# Editing a minibinder against a Pseudoalteromonas DUF4920 domain-containing protein

Target sequence: MKAALISVTLLTIMTLSSNAYSKTFNGGADKSKLVPISTLLSDAQRYTTESATIAGTVTRVCQKRGCWMQIASDKKFQTLMVKVRDGDMVFPMTAQGKTAYATGTVKLIPLSLEQTNARRKAQQLEPVDSPETLHLFTPVAVTIED

Starting binder, 83 residues: SDFEEARAELEEMADRLLRLARSGELSREEAEEYMREVLEFFERARSYGREQGNREFAEELREEFMDFYIDFLEYMAKYFGSQ

Here is the predicted structure of the unmutated complex.
Amino acid sequence: MKAALISVTLLTIMTLSSNAYSKTFNGGADKSKLVPISTLLSDAQRYTTESATIAGTVTRVCQKRGCWMQIASDKKFQTLMVKVRDGDMVFPMTAQGKTAYATGTVKLIPLSLEQTNARRKAQQLEPVDSPETLHLFTPVAVTIED
Amino acid sequence: SDFEEARAELEEMADRLLRLARSGELSREEAEEYMREVLEFFERARSYGREQGNREFAEELREEFMDFYIDFLEYMAKYFGSQ
């Protein structure tokens, strides 16, 4: 009974190739640094200098230049924009609906009340009485998965 | 069409503001005043699109304005500080 022992090897190879369809930028995100977006945003000052990996569903991508994508948080109705300089990374429109991982730091932009309410008006949101902070995630590496 | 002309004018206003800002030729107050002018034009053009029943134009203009405004806010923070 020298049974064919070859069939197990073929299944192993097929599972390894499923990762070949991910789109990566700069070697791909470091998933060992994963922090929930809600956690990162609640402690945002820390993550201006401490690198972290965020993850979520891509809800929107910049149509014109592909220089940003909006990622849904683990917290309902919360999102975080992942933004680069034009040409540093070009996020494809096909990323919408996929899971993305981004490794980097957060940039905090405190806004004036006027700037806050101009932004909110353009987002079709009600005005507020106090200034808000714009959070932008500056990635050094990204992975977009099917 | 009137929509294409309005979109082109918004894009030119936005591009001019960012060019002047990046060249370092604007004070904070000048950049903010110019931004108010761009915002006023955007709001009039968007309202016109909605009044004319062109929801696609109004939504596309809003998205394009938001992209520009984020760039502007980054510029302001970089060169003048964030307040």

The site on the target combines a helix running through Glu114, Gln115, Ala118 and Ala122 with strands bearing Met81, Ile109, Leu134 and Leu136. Basic residues, including Arg60, Lys64, Arg65, Lys83 and Lys107, lie alongside. The binder meets this surface mainly with its third helix.

All structures and binding effects here are computed predictions, not measurements. Each round edits the current lead, initially the starting binder, and is judged against it.

## Round 1: p.Arg46Asn and p.Glu74Asn

Together, p.Arg46Asn and p.Glu74Asn are predicted to weaken binding, and the lead stays. In the binder's third helix, Glu74 forms salt bridges with target Lys83 and Lys107 and rests against Ile109 and Leu136. Neutral Asn74 keeps only a hydrogen bond to Lys107 and the Ile109 contact. Position 46, in the second helix, merely grazes the target either way, so the lost charge pairing is the likelier cause, even though binder Asp67 picks up Lys83.

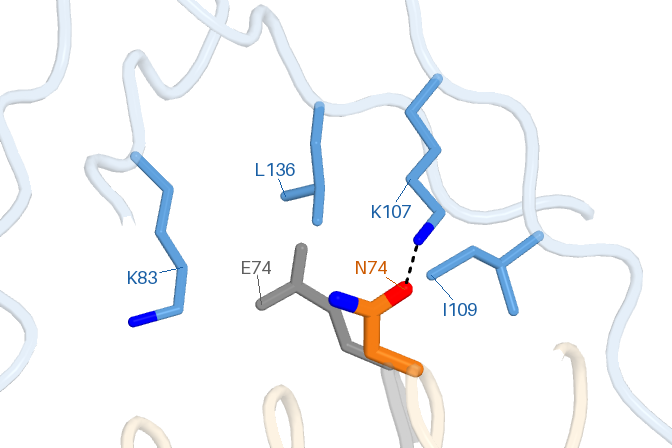
The p.Glu74Asn edit near target Lys83, Lys107, Ile109 and Leu136, with the old side chain gray, the new one orange and target residues blue. Dashes in these pictures mark polar contacts in a single prediction; only those that persist from model to model count as bonds in the text.

## Round 2: p.Asp71Asn and p.Glu74Lys

With p.Asp71Asn and p.Glu74Lys, predicted binding is greatly diminished, and the pair is dropped. The model cannot place this binder reliably, so there are no new contacts to read. Binder Asp71 normally pairs with target Arg65 and Lys83. Removing that charge while reversing the one at 74 plausibly turns attraction to this basic patch into repulsion.

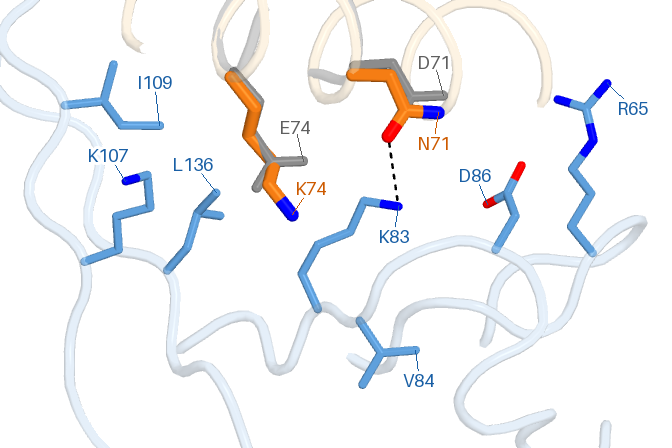
The p.Asp71Asn and p.Glu74Lys edits, with target Arg65, Lys83, Lys107 and Ile109.

## Round 3: p.Glu63Asp and p.Met76Asn

Against the current lead, p.Glu63Asp with p.Met76Asn is predicted to make a much poorer binder, so neither is kept. Both sit in the third helix. Asp63 preserves the salt bridge to target Arg60, and Asn76 brushes target Gln115, where methionine had no stable contact. Elsewhere, binder Glu11 loses target Lys64 and binder Arg62 loses target Gln124. These changes hardly explain so large a drop. Both new residues favor helices less than the old ones, which may contribute.

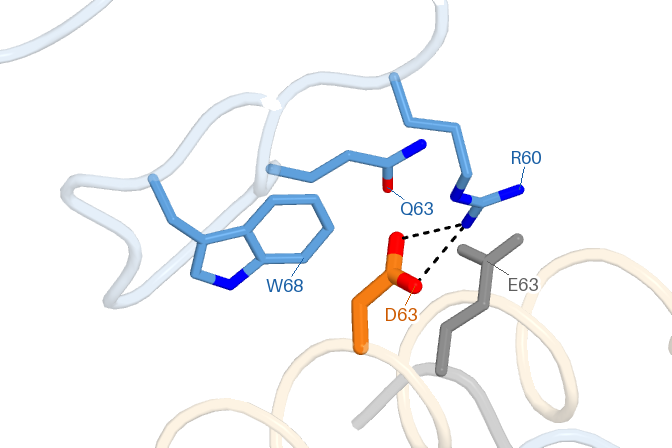
The p.Glu63Asp edit, with target Arg60, Gln63 and Trp68.

## Round 4: p.Met66Leu

In the computation, p.Met66Leu strengthens binding, and this design becomes the current lead. In the third helix, Met66 lies against target Arg119, Ala122 and Gln123, while Leu66 touches only the latter two. The contacts therefore do not explain the gain. Leucine is similarly hydrophobic but less flexible, so it may give up less freedom on settling against the target's helix.

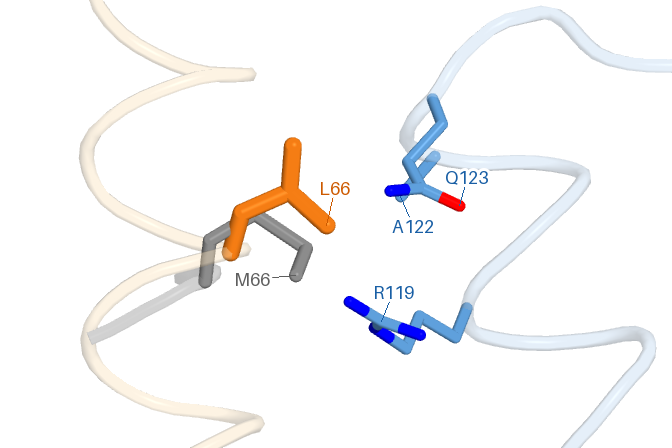
The p.Met66Leu edit, with target Arg119, Ala122 and Gln123.

## Round 5: p.Glu74Asp

The edit p.Glu74Asp is likely detrimental to predicted binding and is set aside. Aspartate retains the salt bridges to target Lys83 and Lys107 and even engages Arg85. However, it is one methylene shorter and no longer rests on Ile109 or Lys83, while binder Ile70 loses target Leu136. Charge alone seems insufficient here: glutamate probably also contributes reach and nonpolar contact.

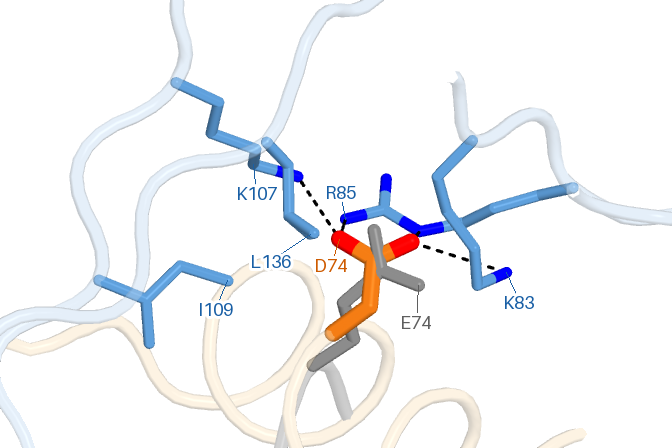
The p.Glu74Asp edit, with target Lys83, Arg85, Lys107, Ile109 and Leu136.

## Round 6: p.Glu11Pro and p.Leu73Val

With p.Glu11Pro and p.Leu73Val, modelled binding falls sharply, and the lead is unchanged. Proline removes the first helix's salt bridge to target Lys64 and, lacking a backbone NH, may distort that helix. In the third helix, Val73 still meets target Leu111 and Gln115 but falls short of Leu134, which leucine reached. Either edit could be responsible.

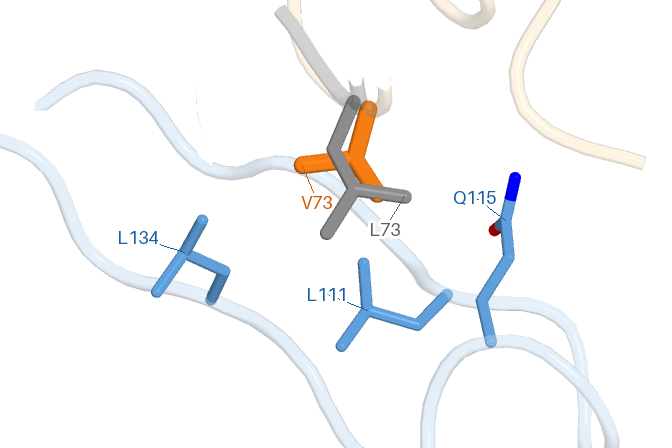
The p.Leu73Val edit, with target Leu111, Gln115 and Leu134.

## Round 7: p.Asp67Glu

The edit p.Asp67Glu is predicted to leave the binder about as good as the current lead, and it is not adopted. Asp67, in the third helix, only skims target Trp68 in the lead. The longer glutamate lies against both Trp68 and Cys62. This position appears to accept either acid, with no clear reward for the added contact.

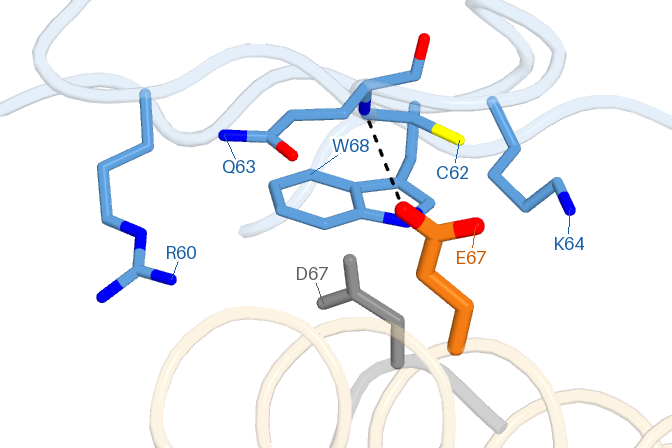
The p.Asp67Glu edit, with target Arg60, Cys62, Lys64 and Trp68.

## Round 8: p.Glu63Trp and p.Ile70Trp

Combining p.Glu63Trp and p.Ile70Trp greatly weakens computed binding, so both are discarded. Trp63 leans on target Arg60 and Trp68, where glutamate made only light contact with Arg60 in the lead. Binder Ile70 nestles among target Met81, Lys83 and Leu136, whereas Trp70 meets Lys83 and Leu134, and binder Ala77 loses target Ile109. A ring this bulky may hold the helix away from the strands, although its effect cannot be separated from that of Trp63.

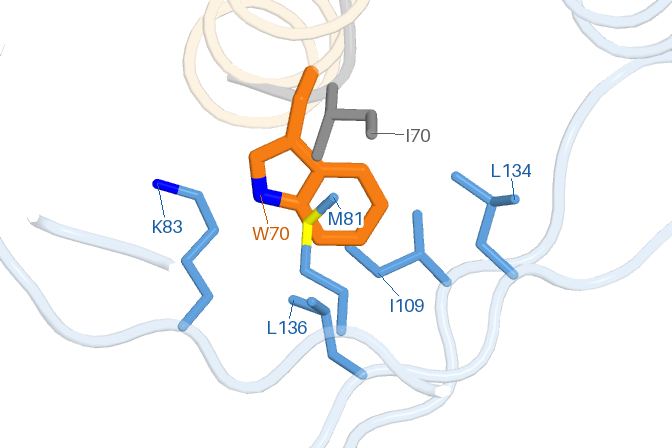
The p.Ile70Trp edit, with target Met81, Lys83, Leu134 and Leu136.

## Round 9: p.Arg36Lys and p.Tyr69Trp

Relative to the current lead, p.Arg36Lys with p.Tyr69Trp is likely very detrimental to modelled binding, and neither carries forward. No trustworthy bound arrangement emerges. In the lead, the second helix's Arg36 pairs with target Glu114, and the third helix's Tyr69 lies along target Ala118 and Arg119. Lysine keeps the positive charge, so crowding by the larger tryptophan is a reasonable but untested suspect.

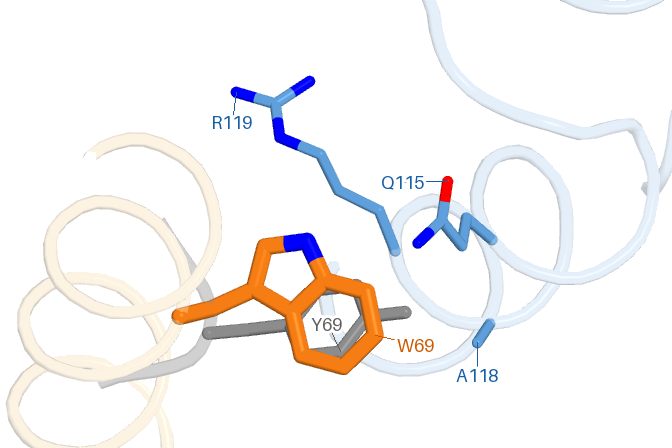
The p.Tyr69Trp edit, with target Gln115, Ala118 and Arg119.

## Round 10: p.Glu43Met and p.Glu74Thr

With p.Glu43Met and p.Glu74Thr, predicted binding is diminished, and the lead stands. In the second helix, Met43 rests on target Lys121 as glutamate did, and binder Leu39 and Arg46 gain contacts with the target. Thr74, however, retains only target Ile109, giving up both salt bridges and Leu136. That loss fits the other replacements at 74 and probably accounts for the decline.

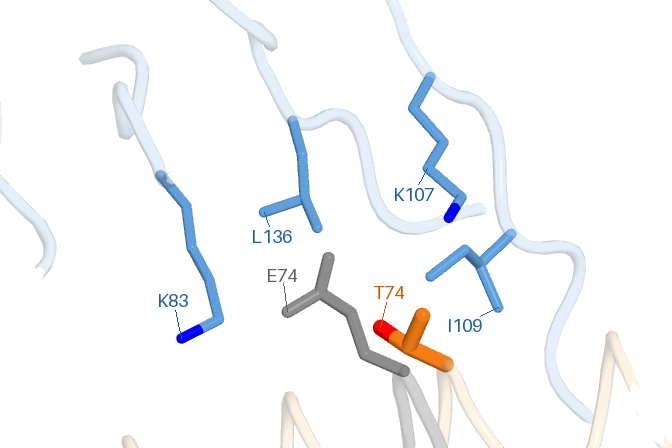
The p.Glu74Thr edit, with target Lys83, Lys107, Ile109 and Leu136.

## Round 11: p.Ile70Val

Compared with the current lead, p.Ile70Val is expected to bind about equally well, so isoleucine stays. Valine, one carbon smaller, loses target Met81 but keeps Lys83 and Leu136. Alongside the tryptophan result, this suggests that a compact, branched side chain suits the spot and that reaching Met81 is not essential.

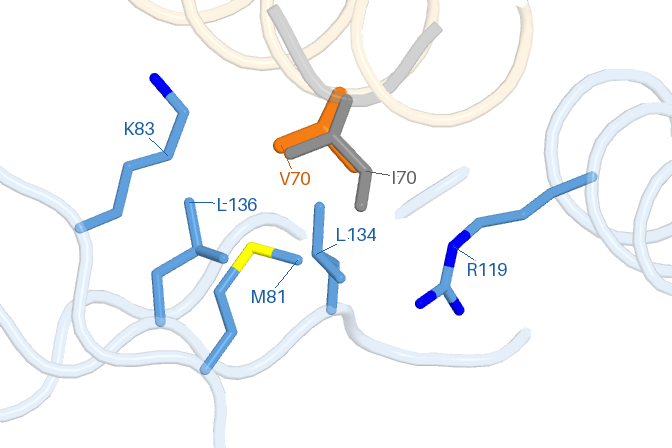
The p.Ile70Val edit, with target Met81, Lys83 and Leu136.

## Round 12: p.Glu43Leu and p.Arg62Lys

The pair p.Glu43Leu and p.Arg62Lys is predicted to strengthen binding, and both enter the current lead. Leu43 still lies against target Lys121, whose long aliphatic stem can suit a nonpolar neighbor. In the third helix, Lys62 gives up arginine's hydrogen bond to the backbone of target Ala122 and only grazes Ala122 and Gln124.

Binder Arg46 takes over that hydrogen bond and contacts Gln124, while binder Leu39 meets target Ala118, though binder Ala77 loses Ile109. Closer engagement of the second helix may explain the gain, but neither edit can be credited alone.

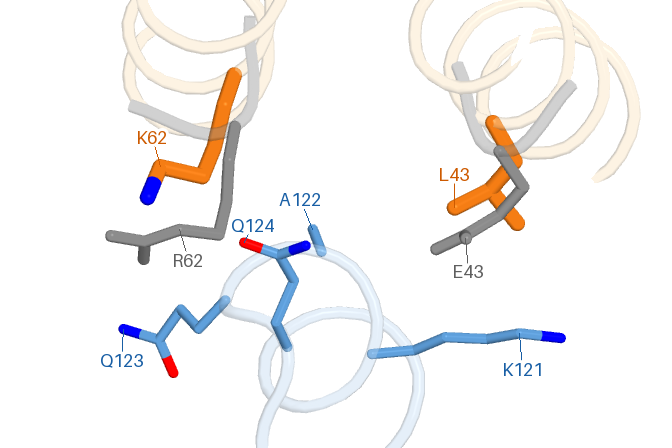
The p.Glu43Leu and p.Arg62Lys edits, with target Lys121, Ala122, Gln123 and Gln124.

## Round 13: p.Tyr34Lys and p.Lys62Gln

Together, p.Tyr34Lys and p.Lys62Gln are likely neutral for predicted binding and are not retained. Position 34, in the second helix, has no lasting target contact with either residue. Gln62 hydrogen-bonds to target Gln124 and the Ala122 backbone, and binder Arg46 and Arg50 add hydrogen bonds nearby. Such polar contacts may simply replace bonds to water, yielding little net benefit.

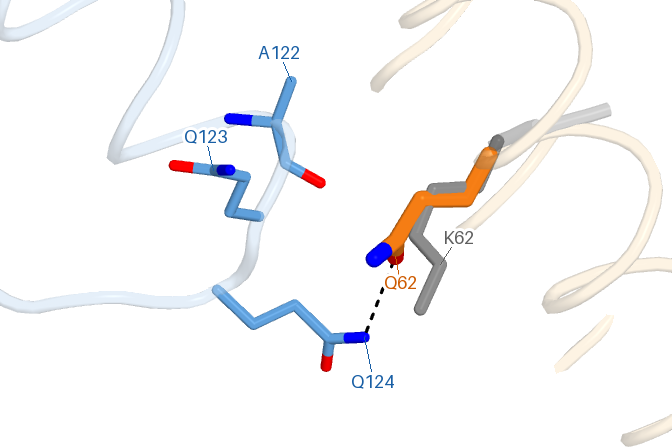
The p.Lys62Gln edit, with target Ala122, Gln123 and Gln124.

## Round 14: p.Phe42Met and p.Asp71Tyr

With p.Phe42Met and p.Asp71Tyr, computed binding is reduced, so the lead remains. In the second helix, Met42 keeps phenylalanine's contact with target Ala122. Tyr71 lies against target Arg65 and Lys83 but cannot form aspartate's salt bridges. Lost charge is a plausible cause, as in round 2, but binder Arg46 also loses its bond to Ala122 and binder Tyr69 leaves Ala118, so Met42 may share responsibility.

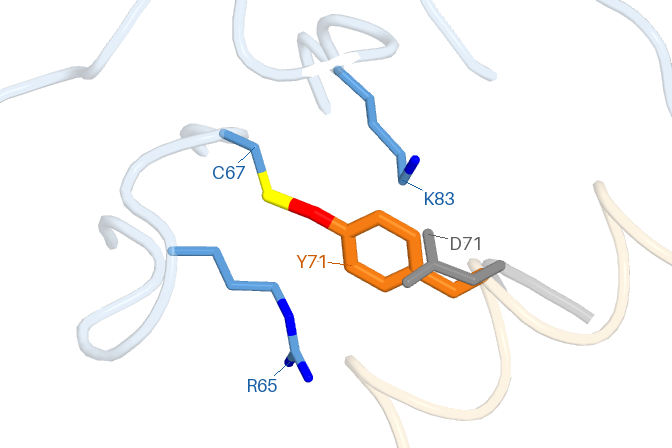
The p.Asp71Tyr edit, with target Arg65, Cys67 and Lys83.

## Round 15: p.Leu73Ala

The edit p.Leu73Ala is predicted to leave a poorer binder than the current lead and is rejected. Leucine sits against target Leu111 and Gln115, which alanine's methyl group scarcely reaches. Binder Leu66 also loses target Ala122, and binder Tyr69 shifts from Ala118 toward Gln115. Leucine's bulk probably helps seat the third helix, consistent with the valine variant in round 6.

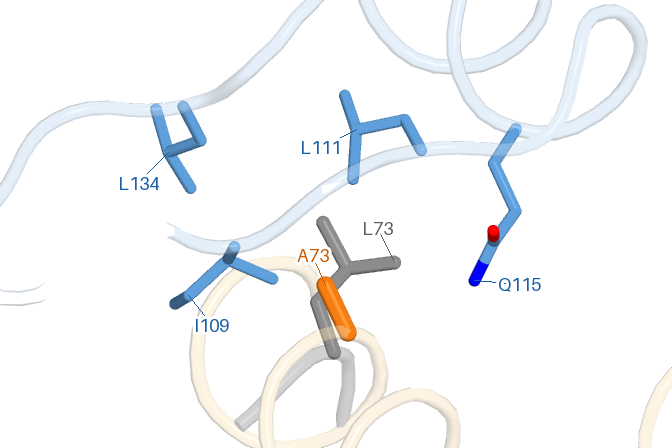
The p.Leu73Ala edit, with target Ile109, Leu111, Gln115 and Leu134.

## Round 16: p.Leu66Pro

In the model, p.Leu66Pro weakens binding severely, and leucine is kept. Proline still touches target Ala122 and Gln123, but binder Tyr69 loses its hydrogen bond to the backbone of target Gln115. Unlike methionine or leucine, proline interrupts a helix's backbone hydrogen bonding, so it probably distorts the main binding helix.

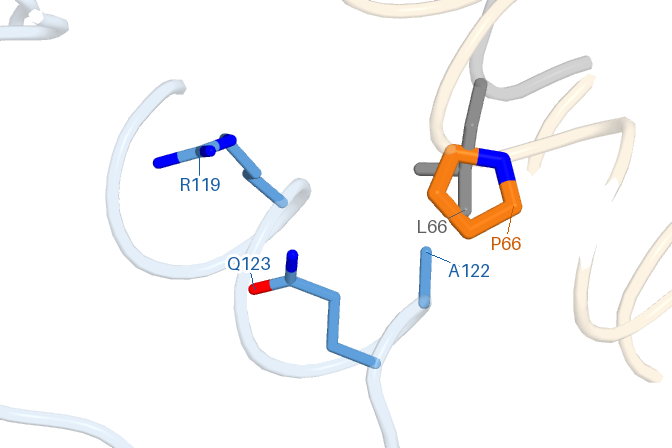
The p.Leu66Pro edit, with target Arg119, Ala122 and Gln123.

## The final design

The best design overall carries p.Glu43Leu, p.Arg62Lys and p.Met66Leu. It is predicted to bind better than the starting binder, with a confidently modelled interface.

Final binder: SDFEEARAELEEMADRLLRLARSGELSREEAEEYMREVLEFFLRARSYGREQGNREFAEELKEEFLDFYIDFLEYMAKYFGSQ

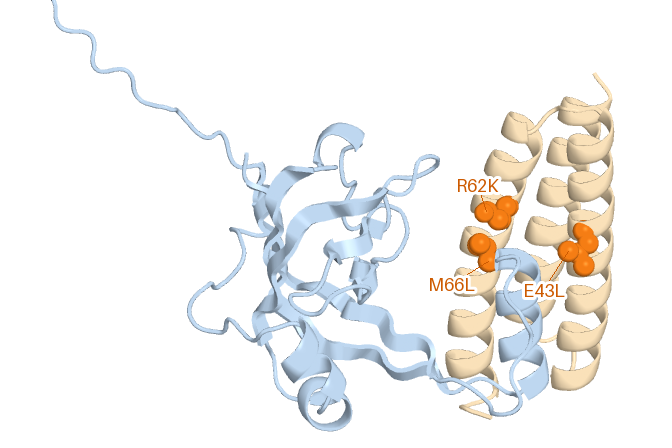
The final complex, with the target pale blue, the binder pale orange and the side chains that differ from the start as orange spheres.

## What this target wants from a binder

The predictions favor an intact third helix offering acids to the target's basic patch and medium-sized nonpolar side chains to the surface beside it. Binder position 74 does best with glutamate, which pairs with target Lys83 and Lys107 while touching Ile109. Aspartate at 71, facing target Arg65 and Lys83, also looks worth keeping, though it was changed only in paired edits.

For the binder's nonpolar contacts, the models favor leucine at 66 against target Ala122 and Gln123, isoleucine or valine at 70 against Leu136, and leucine at 73 against Leu111. Binder Tyr69 and a second helix carrying Leu43 and Arg46 add contacts along the target's helix. There is more latitude at binder position 67, which takes either acid, and apparently at 62.

The predictions argue against helical prolines, shrinking Leu73, and shortening or neutralizing Glu74. Less certainly, they disfavor neutralizing Asp71 and placing tryptophan at 63, 69 or 70. Extra contacts alone do not reliably improve predicted binding.